# Designing an antibody against a Pseudomonas DUF6957 protein

A phenylalanine projects from a helix of the target, a DUF6957 domain-containing protein from Pseudomonas, with a second phenylalanine one turn away and acidic residues nearby. The binder is an antibody Fv. All structures and binding outcomes here are computed, and none comes from an experiment.

Target: MSDAINTVTGLLTHAGTPSEGFTGSMEDAVATVHGGQKPFCIVAEWRIIEVDVDEAFRQFLAQDGLSPQIVYASNVLFHSLNKRQRGDWVRTTFMKSFTHGLLFESVNTLYVLMGHGTQVRGTGEAVLSIGR

Starting binder: VH: EVQLQESGPSLVKPSQTLSLTCSVTGDALNSFFWSWIRKFPGNKLEYMGYIHDIGRAQYHPSLKSRISITRDTSKNQYYLQLNSVTTEDTATYYCASSGVGVWGAGTTVTVSS VL: DIVLTQSPATLSVTPGDSVSLSCRASQSVSNYLHWYQQKSHESPRLLIKYATTLASGIPSRFSGSGSGTDFTLSINSVETEDFGMYFCQQGYSFPLTFGGGTKLEIK

The predicted pose of the binder on its target:
Amino acid sequence: MSDAINTVTGLLTHAGTPSEGFTGSMEDAVATVHGGQKPFCIVAEWRIIEVDVDEAFRQFLAQDGLSPQIVYASNVLFHSLNKRQRGDWVRTTFMKSFTHGLLFESVNTLYVLMGHGTQVRGTGEAVLSIGR
Amino acid sequence: EVQLQESGPSLVKPSQTLSLTCSVTGDALNSFFWSWIRKFPGNKLEYMGYIHDIGRAQYHPSLKSRISITRDTSKNQYYLQLNSVTTEDTATYYCASSGVGVWGAGTTVTVSS
Amino acid sequence: DIVLTQSPATLSVTPGDSVSLSCRASQSVSNYLHWYQQKSHESPRLLIKYATTLASGIPSRFSGSGSGTDFTLSINSVETEDFGMYFCQQGYSFPLTFGGGTKLEIK
Repeated sequence: MSDAINTVTGLLTHAGTPSEGFTGSMEDAVATVHGGQKPFCIVAEWRIIEVDVDEAFRQFLAQDGLSPQIVYASNVLFHSLNKRQRGDWVRTTFMKSFTHGLLFESVNTLYVLMGHGTQVRGTGEAVLSIGR
Repeated sequence: EVQLQESGPSLVKPSQTLSLTCSVTGDALNSFFWSWIRKFPGNKLEYMGYIHDIGRAQYHPSLKSRISITRDTSKNQYYLQLNSVTTEDTATYYCASSGVGVWGAGTTVTVSS
Repeated sequence: DIVLTQSPATLSVTPGDSVSLSCRASQSVSNYLHWYQQKSHESPRLLIKYATTLASGIPSRFSGSGSGTDFTLSINSVETEDFGMYFCQQGYSFPLTFGGGTKLEIK
């Protein structure tokens, strides 16, 4: 097990573990999530971050069907409610589900992870400092 | 930087409700968990409970019948409400950002007739 | 509830001494054990997280060891600013709990 990355620079630049997302077109990605009940956001240049939390907090999240992963993406391609512009960055809330390695669900939003990305492990402090 | 500051009354009468506010100031920073902790005379610390960023709270079992922790994200504020206080609730009350070890300055509350 | 027992209750030392403070959990907390320092009229300050990891900005004379039920905070060559209270806190199981503290005082 590697130590959690404790700086924003490290979180965003460490090589990480390669992870494959959705390889279809933008139109295919939209078709996959369009018509559902939940807003969606299509992102590129993403990382899945496993966030270090105390076990008691992990158990608390689990009671709500959540786990301590988030996505950081530096390139939003589309947001179904226009809450983000193309080229914006995003940091999600905790993961509710992760389907087929490419559809990351938070409480309020579905994220389609386009193309190549990575996985890393980070401290809560580092994650909360992203965008500062 | 992010700063936390507790505010509320310093004196509360027995049987009343203690209400405290934790204000987050400086750059906006969302914590994953916000906690209320109190320190009794004699240096005993008690973790009272915490609230998740989705609005769910968990409370110490001994306080569950009379405690409420809530938030107002539009104001960057978190609240503690403790009902039916007694002199045993006299303590210094802290809010804290769980997991990162940042605590407010604390506010001393005395419960006395 | 997981009870954390700290010993000794008070530790009197001369600056320059090296000391160890003990925290024992009533059941395993794995590595979810944190150490805090609280000086008079100050808020607690995180020293060690996850049993062994030095928190940001904390001098290297502080170190932590242990896992499971037995944990130690060590201060190599105590400095005058180190006097005060030291608490352990477990994050393994709710309710989260603190130890009763060790007072580090000048001899």

HC and LC mark the binder's heavy and light chains, each numbered sequentially; unmarked residues in contacts belong to the target. Each variant is built on, and compared with, the current lead, initially the starting binder.

## Variant 1

Q: What happens with HC N to W at position 30, R to H at 56 and A to W at 57?

A: Predicted affinity decreases sharply, and no reliable pose emerges. In CDR-H2, HC R56 had formed a salt bridge with target D64, which a shorter, mostly neutral histidine is unlikely to keep. The tryptophans add bulk where there was little contact. Any of the three could be responsible.

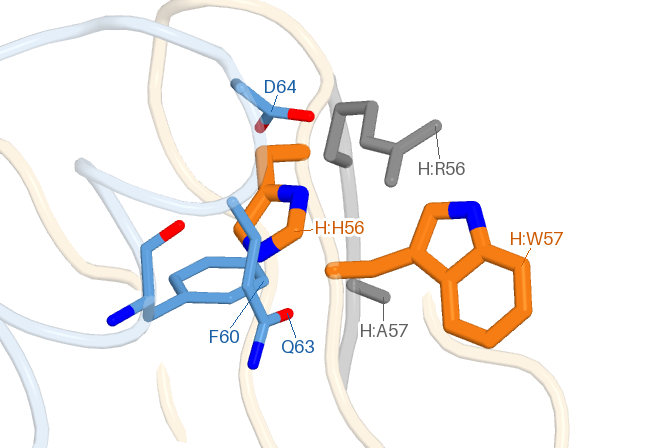
HC R56H and A57W overlaid on the earlier pose near target F60, Q63 and D64, with old side chains gray, new ones orange and target residues blue. Dashes in these pictures mark polar contacts in a single prediction; the discussion ignores those that don't recur across predictions.

## Variant 2

Q: How does HC S to L at position 31, in CDR-H1, fare?

A: It is predicted to bind much better and becomes the current lead. Serine only grazed target L128, whereas leucine rests against R91, T93 and F94, probably burying more nonpolar surface. HC N30 also gains a hydrogen bond to R91.

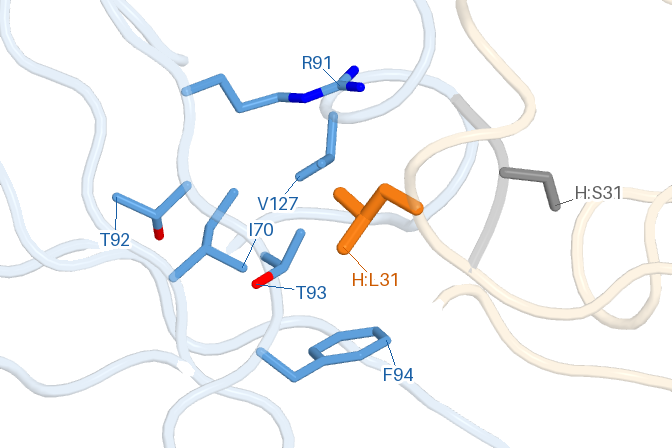
HC S31L, with the old binder overlaid on the new pose, near target R91, T93 and F94.

## Variant 3

Q: What does HC D to Y at position 53, in CDR-H2, do?

A: It is predicted to be neutral, so the lead stands. Aspartate brushed target T93 and F94; tyrosine packs against both, reaches L66 and hydrogen-bonds to the F94 backbone. HC F33 meanwhile loses contact with V53, possibly offsetting the gain.

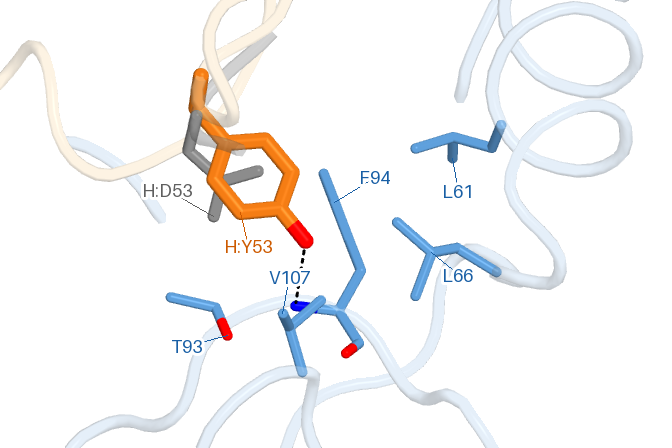
HC D53Y beside target L66, T93 and F94.

## Variant 4

Q: Does LC S to N at position 30 matter?

A: Computed binding is essentially unchanged, and the substitution is not kept. Neither side chain at this CDR-L1 position touches the target consistently.

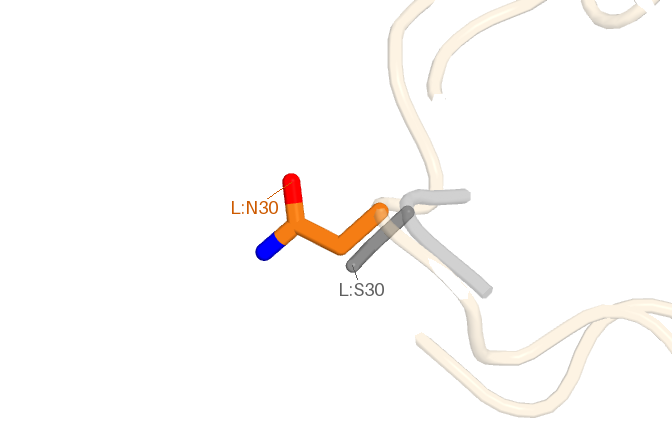
LC S30N, with no target residue close enough to draw.

## Variant 5

Q: What follows from LC L to F at position 96, in CDR-L3?

A: Computed binding goes down steeply, leaving no dependable pose. Leucine sat against target F57. Phenylalanine is also hydrophobic, but its larger, rigid ring may not fit the same space.

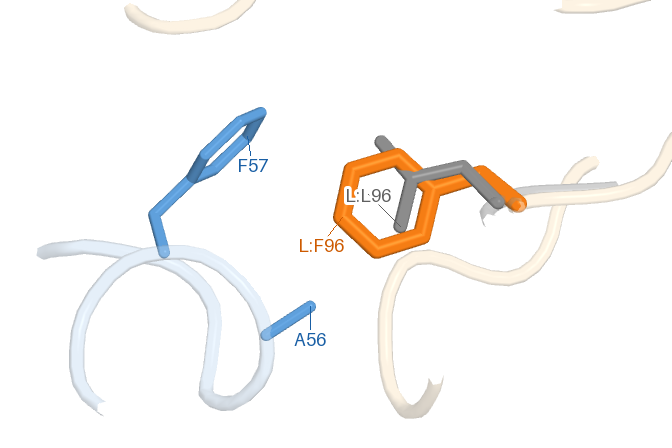
LC L96F overlaid on the earlier pose beside target A56 and F57.

## Variant 6

Q: What about HC F to V at position 33, in CDR-H1?

A: It is predicted to be strongly deleterious, and the pose becomes uncertain. The ring had touched target V53, F57, F60, L61 and F94. Valine is probably too short to span that hydrophobic patch.

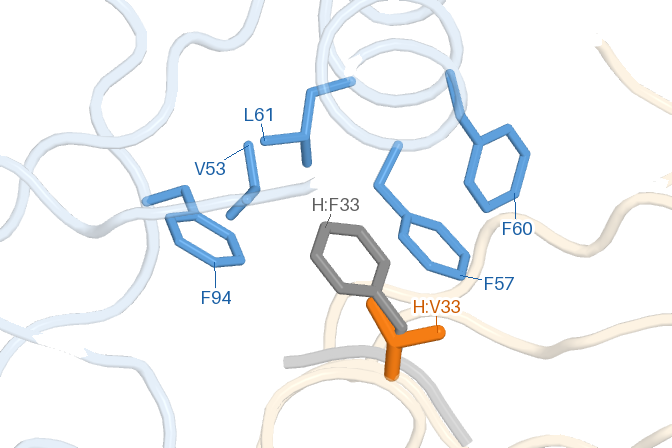
HC F33V overlaid on the earlier pose among target V53, F57, F60, L61 and F94.

## Variant 7

Q: How does HC Y to N at position 50, in CDR-H2, fare?

A: Predicted affinity increases, making this the current lead. Tyrosine lay against target F57 and F60, while asparagine scarcely reaches them. The contacts do not explain the gain, though relief of crowding is possible.

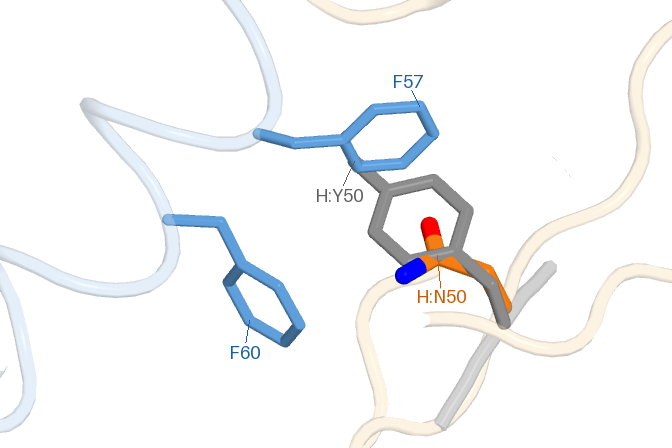
HC Y50N beside target F57 and F60.

## Variant 8

Q: What happens with HC L to Y at position 31, HC F to K at 33 and LC Y to F at 92?

A: The variant is predicted to bind far worse, with no trustworthy pose. Lysine brings charge to the hydrophobic patch that HC F33 covered, making it a likely but unproven culprit. Tyrosine may also crowd target R91, T93 and F94. LC Y92 had touched E55 and bonded to A56 through its backbone, which phenylalanine could in principle do too.

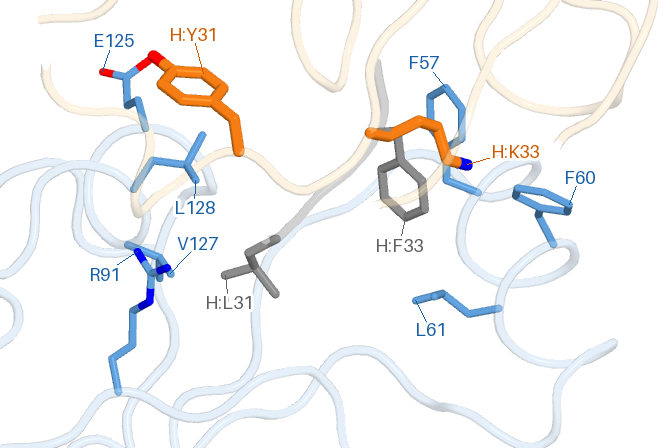
HC F33K and L31Y overlaid on the earlier pose near target F57, F60, L61 and R91.

## Variant 9

Q: What comes of HC S to L at position 98, LC K to E at 49 and LC G to T at 91?

A: Computed binding goes down, so the lead stays. LC K49, a framework residue, loses its salt bridge to target E125 on becoming acidic. LC T91 gains a hydrogen bond to D54 and keeps the backbone bond to A56, but loses that to E55. In CDR-H3, HC L98 touches F57 less than serine did. Their separate effects are unknown.

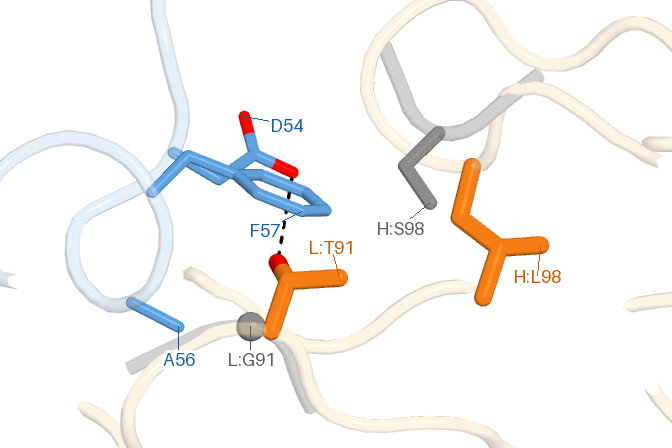
LC G91T and HC S98L near target D54, A56 and F57.

## Variant 10

Q: What do HC H to S at position 52, D to Y at 53 and Q to N at 58 do together?

A: The combination is predicted to be beneficial and becomes the current lead. HC S52 gives up histidine's contact with target F60 and hydrogen bond to D64. HC Y53 extends aspartate's F94 contact to L66 and T93, while HC N58 stays against F60. Elsewhere, LC F94 gains contact with F60. Tyrosine alone was neutral in an earlier lead, so smaller neighbours may help accommodate it, but no single substitution can be credited.

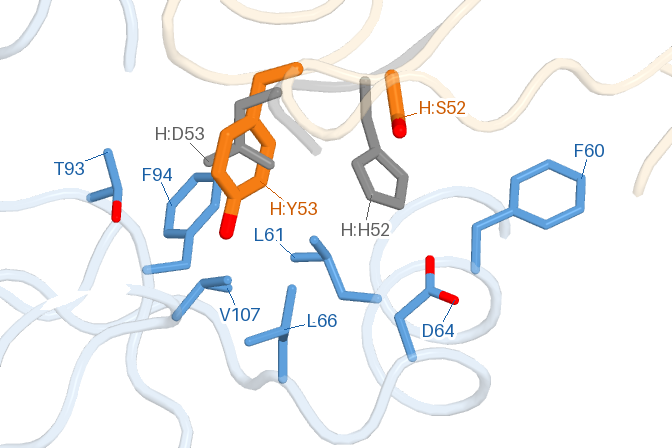
HC D53Y and H52S near target F60, D64, L66, T93 and F94.

## Variant 11

Q: What is the effect of LC Y to R at position 92, in CDR-L3?

A: Predicted affinity holds about level, and tyrosine stays. Both residues lie against target E55 and bond backbone to backbone with A56, an interaction that needs no particular side chain. Arginine gains no salt bridge.

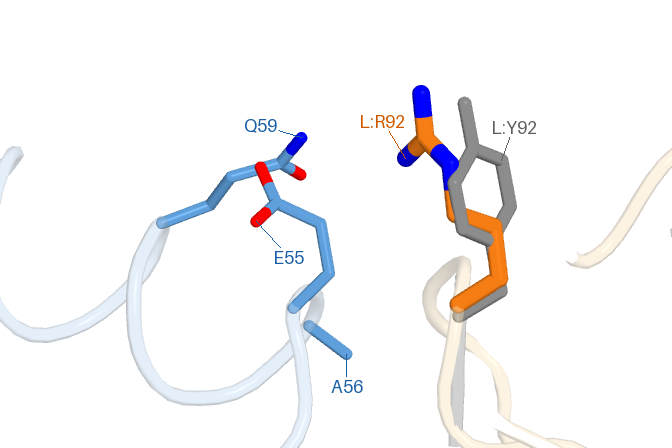
LC Y92R beside target E55, A56 and Q59.

## Variant 12

Q: How do HC F to L at position 33, HC V to I at 100 and LC K to Y at 49 fare?

A: Predicted affinity decreases, leaving the lead in place. HC L33 keeps target F57 and F60 but loses L61, and LC Y49 trades the E125 salt bridge for contact with T123. HC I100 reaches beyond E125 to G124 and L128, but the losses apparently outweigh this.

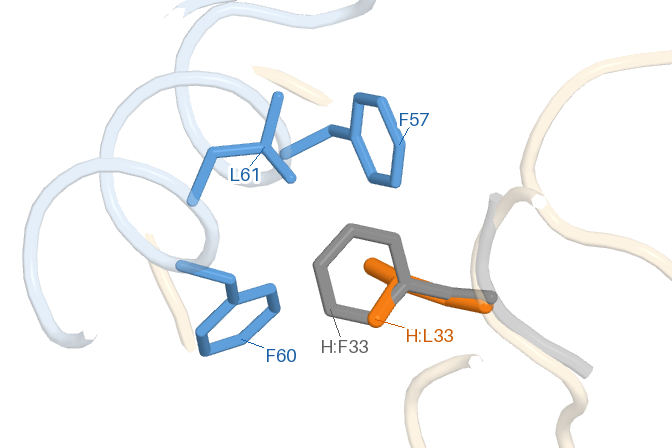
HC F33L beside target F57, F60 and L61.

## Variant 13

Q: What results from HC F to Y at position 32, LC K to G at 49 and LC F to V at 94?

A: Computed binding goes down markedly, and the variant is dropped. HC F32 had nestled among target V51, F94, G124 and L128; tyrosine keeps only L128, perhaps because its hydroxyl suits this nonpolar pocket poorly. LC G49 forfeits the E125 salt bridge, while LC V94 still touches F60. The blame cannot be apportioned.

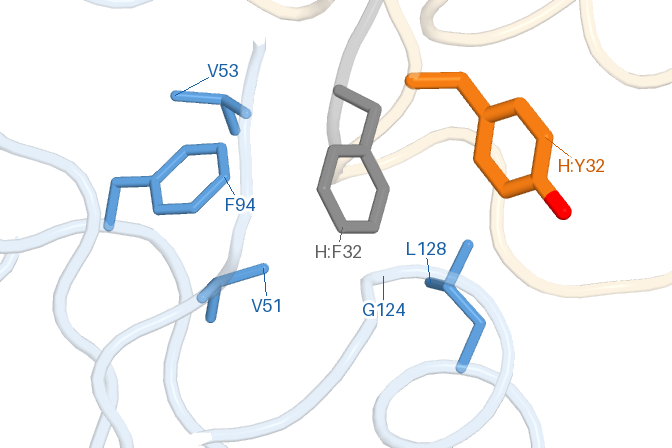
HC F32Y near target V51, F94, G124 and L128.

## Variant 14

Q: What happens with HC L to S at position 31, HC V to N at 100 and LC L to D at 96?

A: The set is predicted to be severely deleterious, with no convincing pose. It replaces three hydrophobic side chains that touched target T93 and F94, E125, and F57, respectively. Serine undoes an earlier gain, and aspartate is probably costly to bury against F57, though neither effect is isolated here.

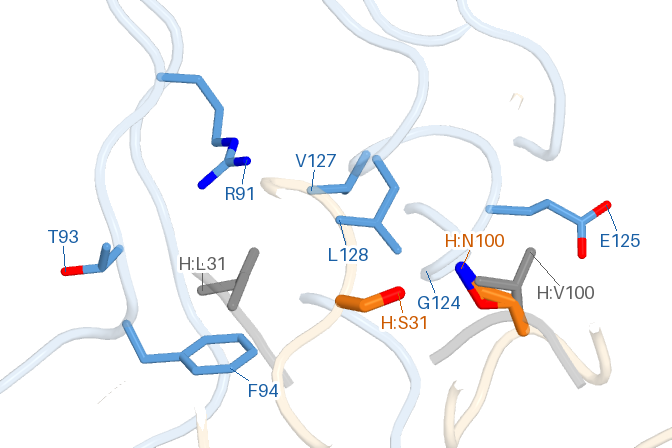
HC L31S and V100N overlaid on the earlier pose near target T93, F94 and E125.

## What the target wants

The best design is variant 10, predicted to bind far better than the starting binder. It carries HC L31, N50, S52, Y53 and N58, with the LC unchanged.

Best design: VH: EVQLQESGPSLVKPSQTLSLTCSVTGDALNLFFWSWIRKFPGNKLEYMGNISYIGRANYHPSLKSRISITRDTSKNQYYLQLNSVTTEDTATYYCASSGVGVWGAGTTVTVSS VL: DIVLTQSPATLSVTPGDSVSLSCRASQSVSNYLHWYQQKSHESPRLLIKYATTLASGIPSRFSGSGSGTDFTLSINSVETEDFGMYFCQQGYSFPLTFGGGTKLEIK

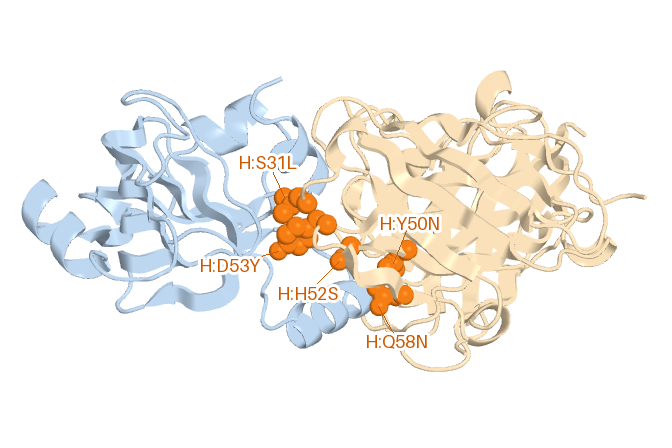
The final complex, target pale blue and binder pale orange, with side chains that differ from the start as orange spheres.

The predictions favor hydrophobic side chains of well-matched size: HC F33 over target F57, F60 and L61, LC L96 against F57, HC F32 in the V51 and L128 pocket, and HC L31 against T93 and F94. They prefer asparagine to tyrosine at HC 50, and favor HC Y53 in company with smaller residues at HC 52 and 58.

Around this core, the best model pairs HC R56 with D64 and LC K49 with E125, although these were only changed alongside other substitutions. LC G91 and Y92 hold target E55 and A56 through backbone hydrogen bonds, and LC 92 also tolerates arginine.

The predictions argue against shrinking HC F33 or enlarging LC L96 and, more tentatively, against adding polarity to the core or removing either salt bridge.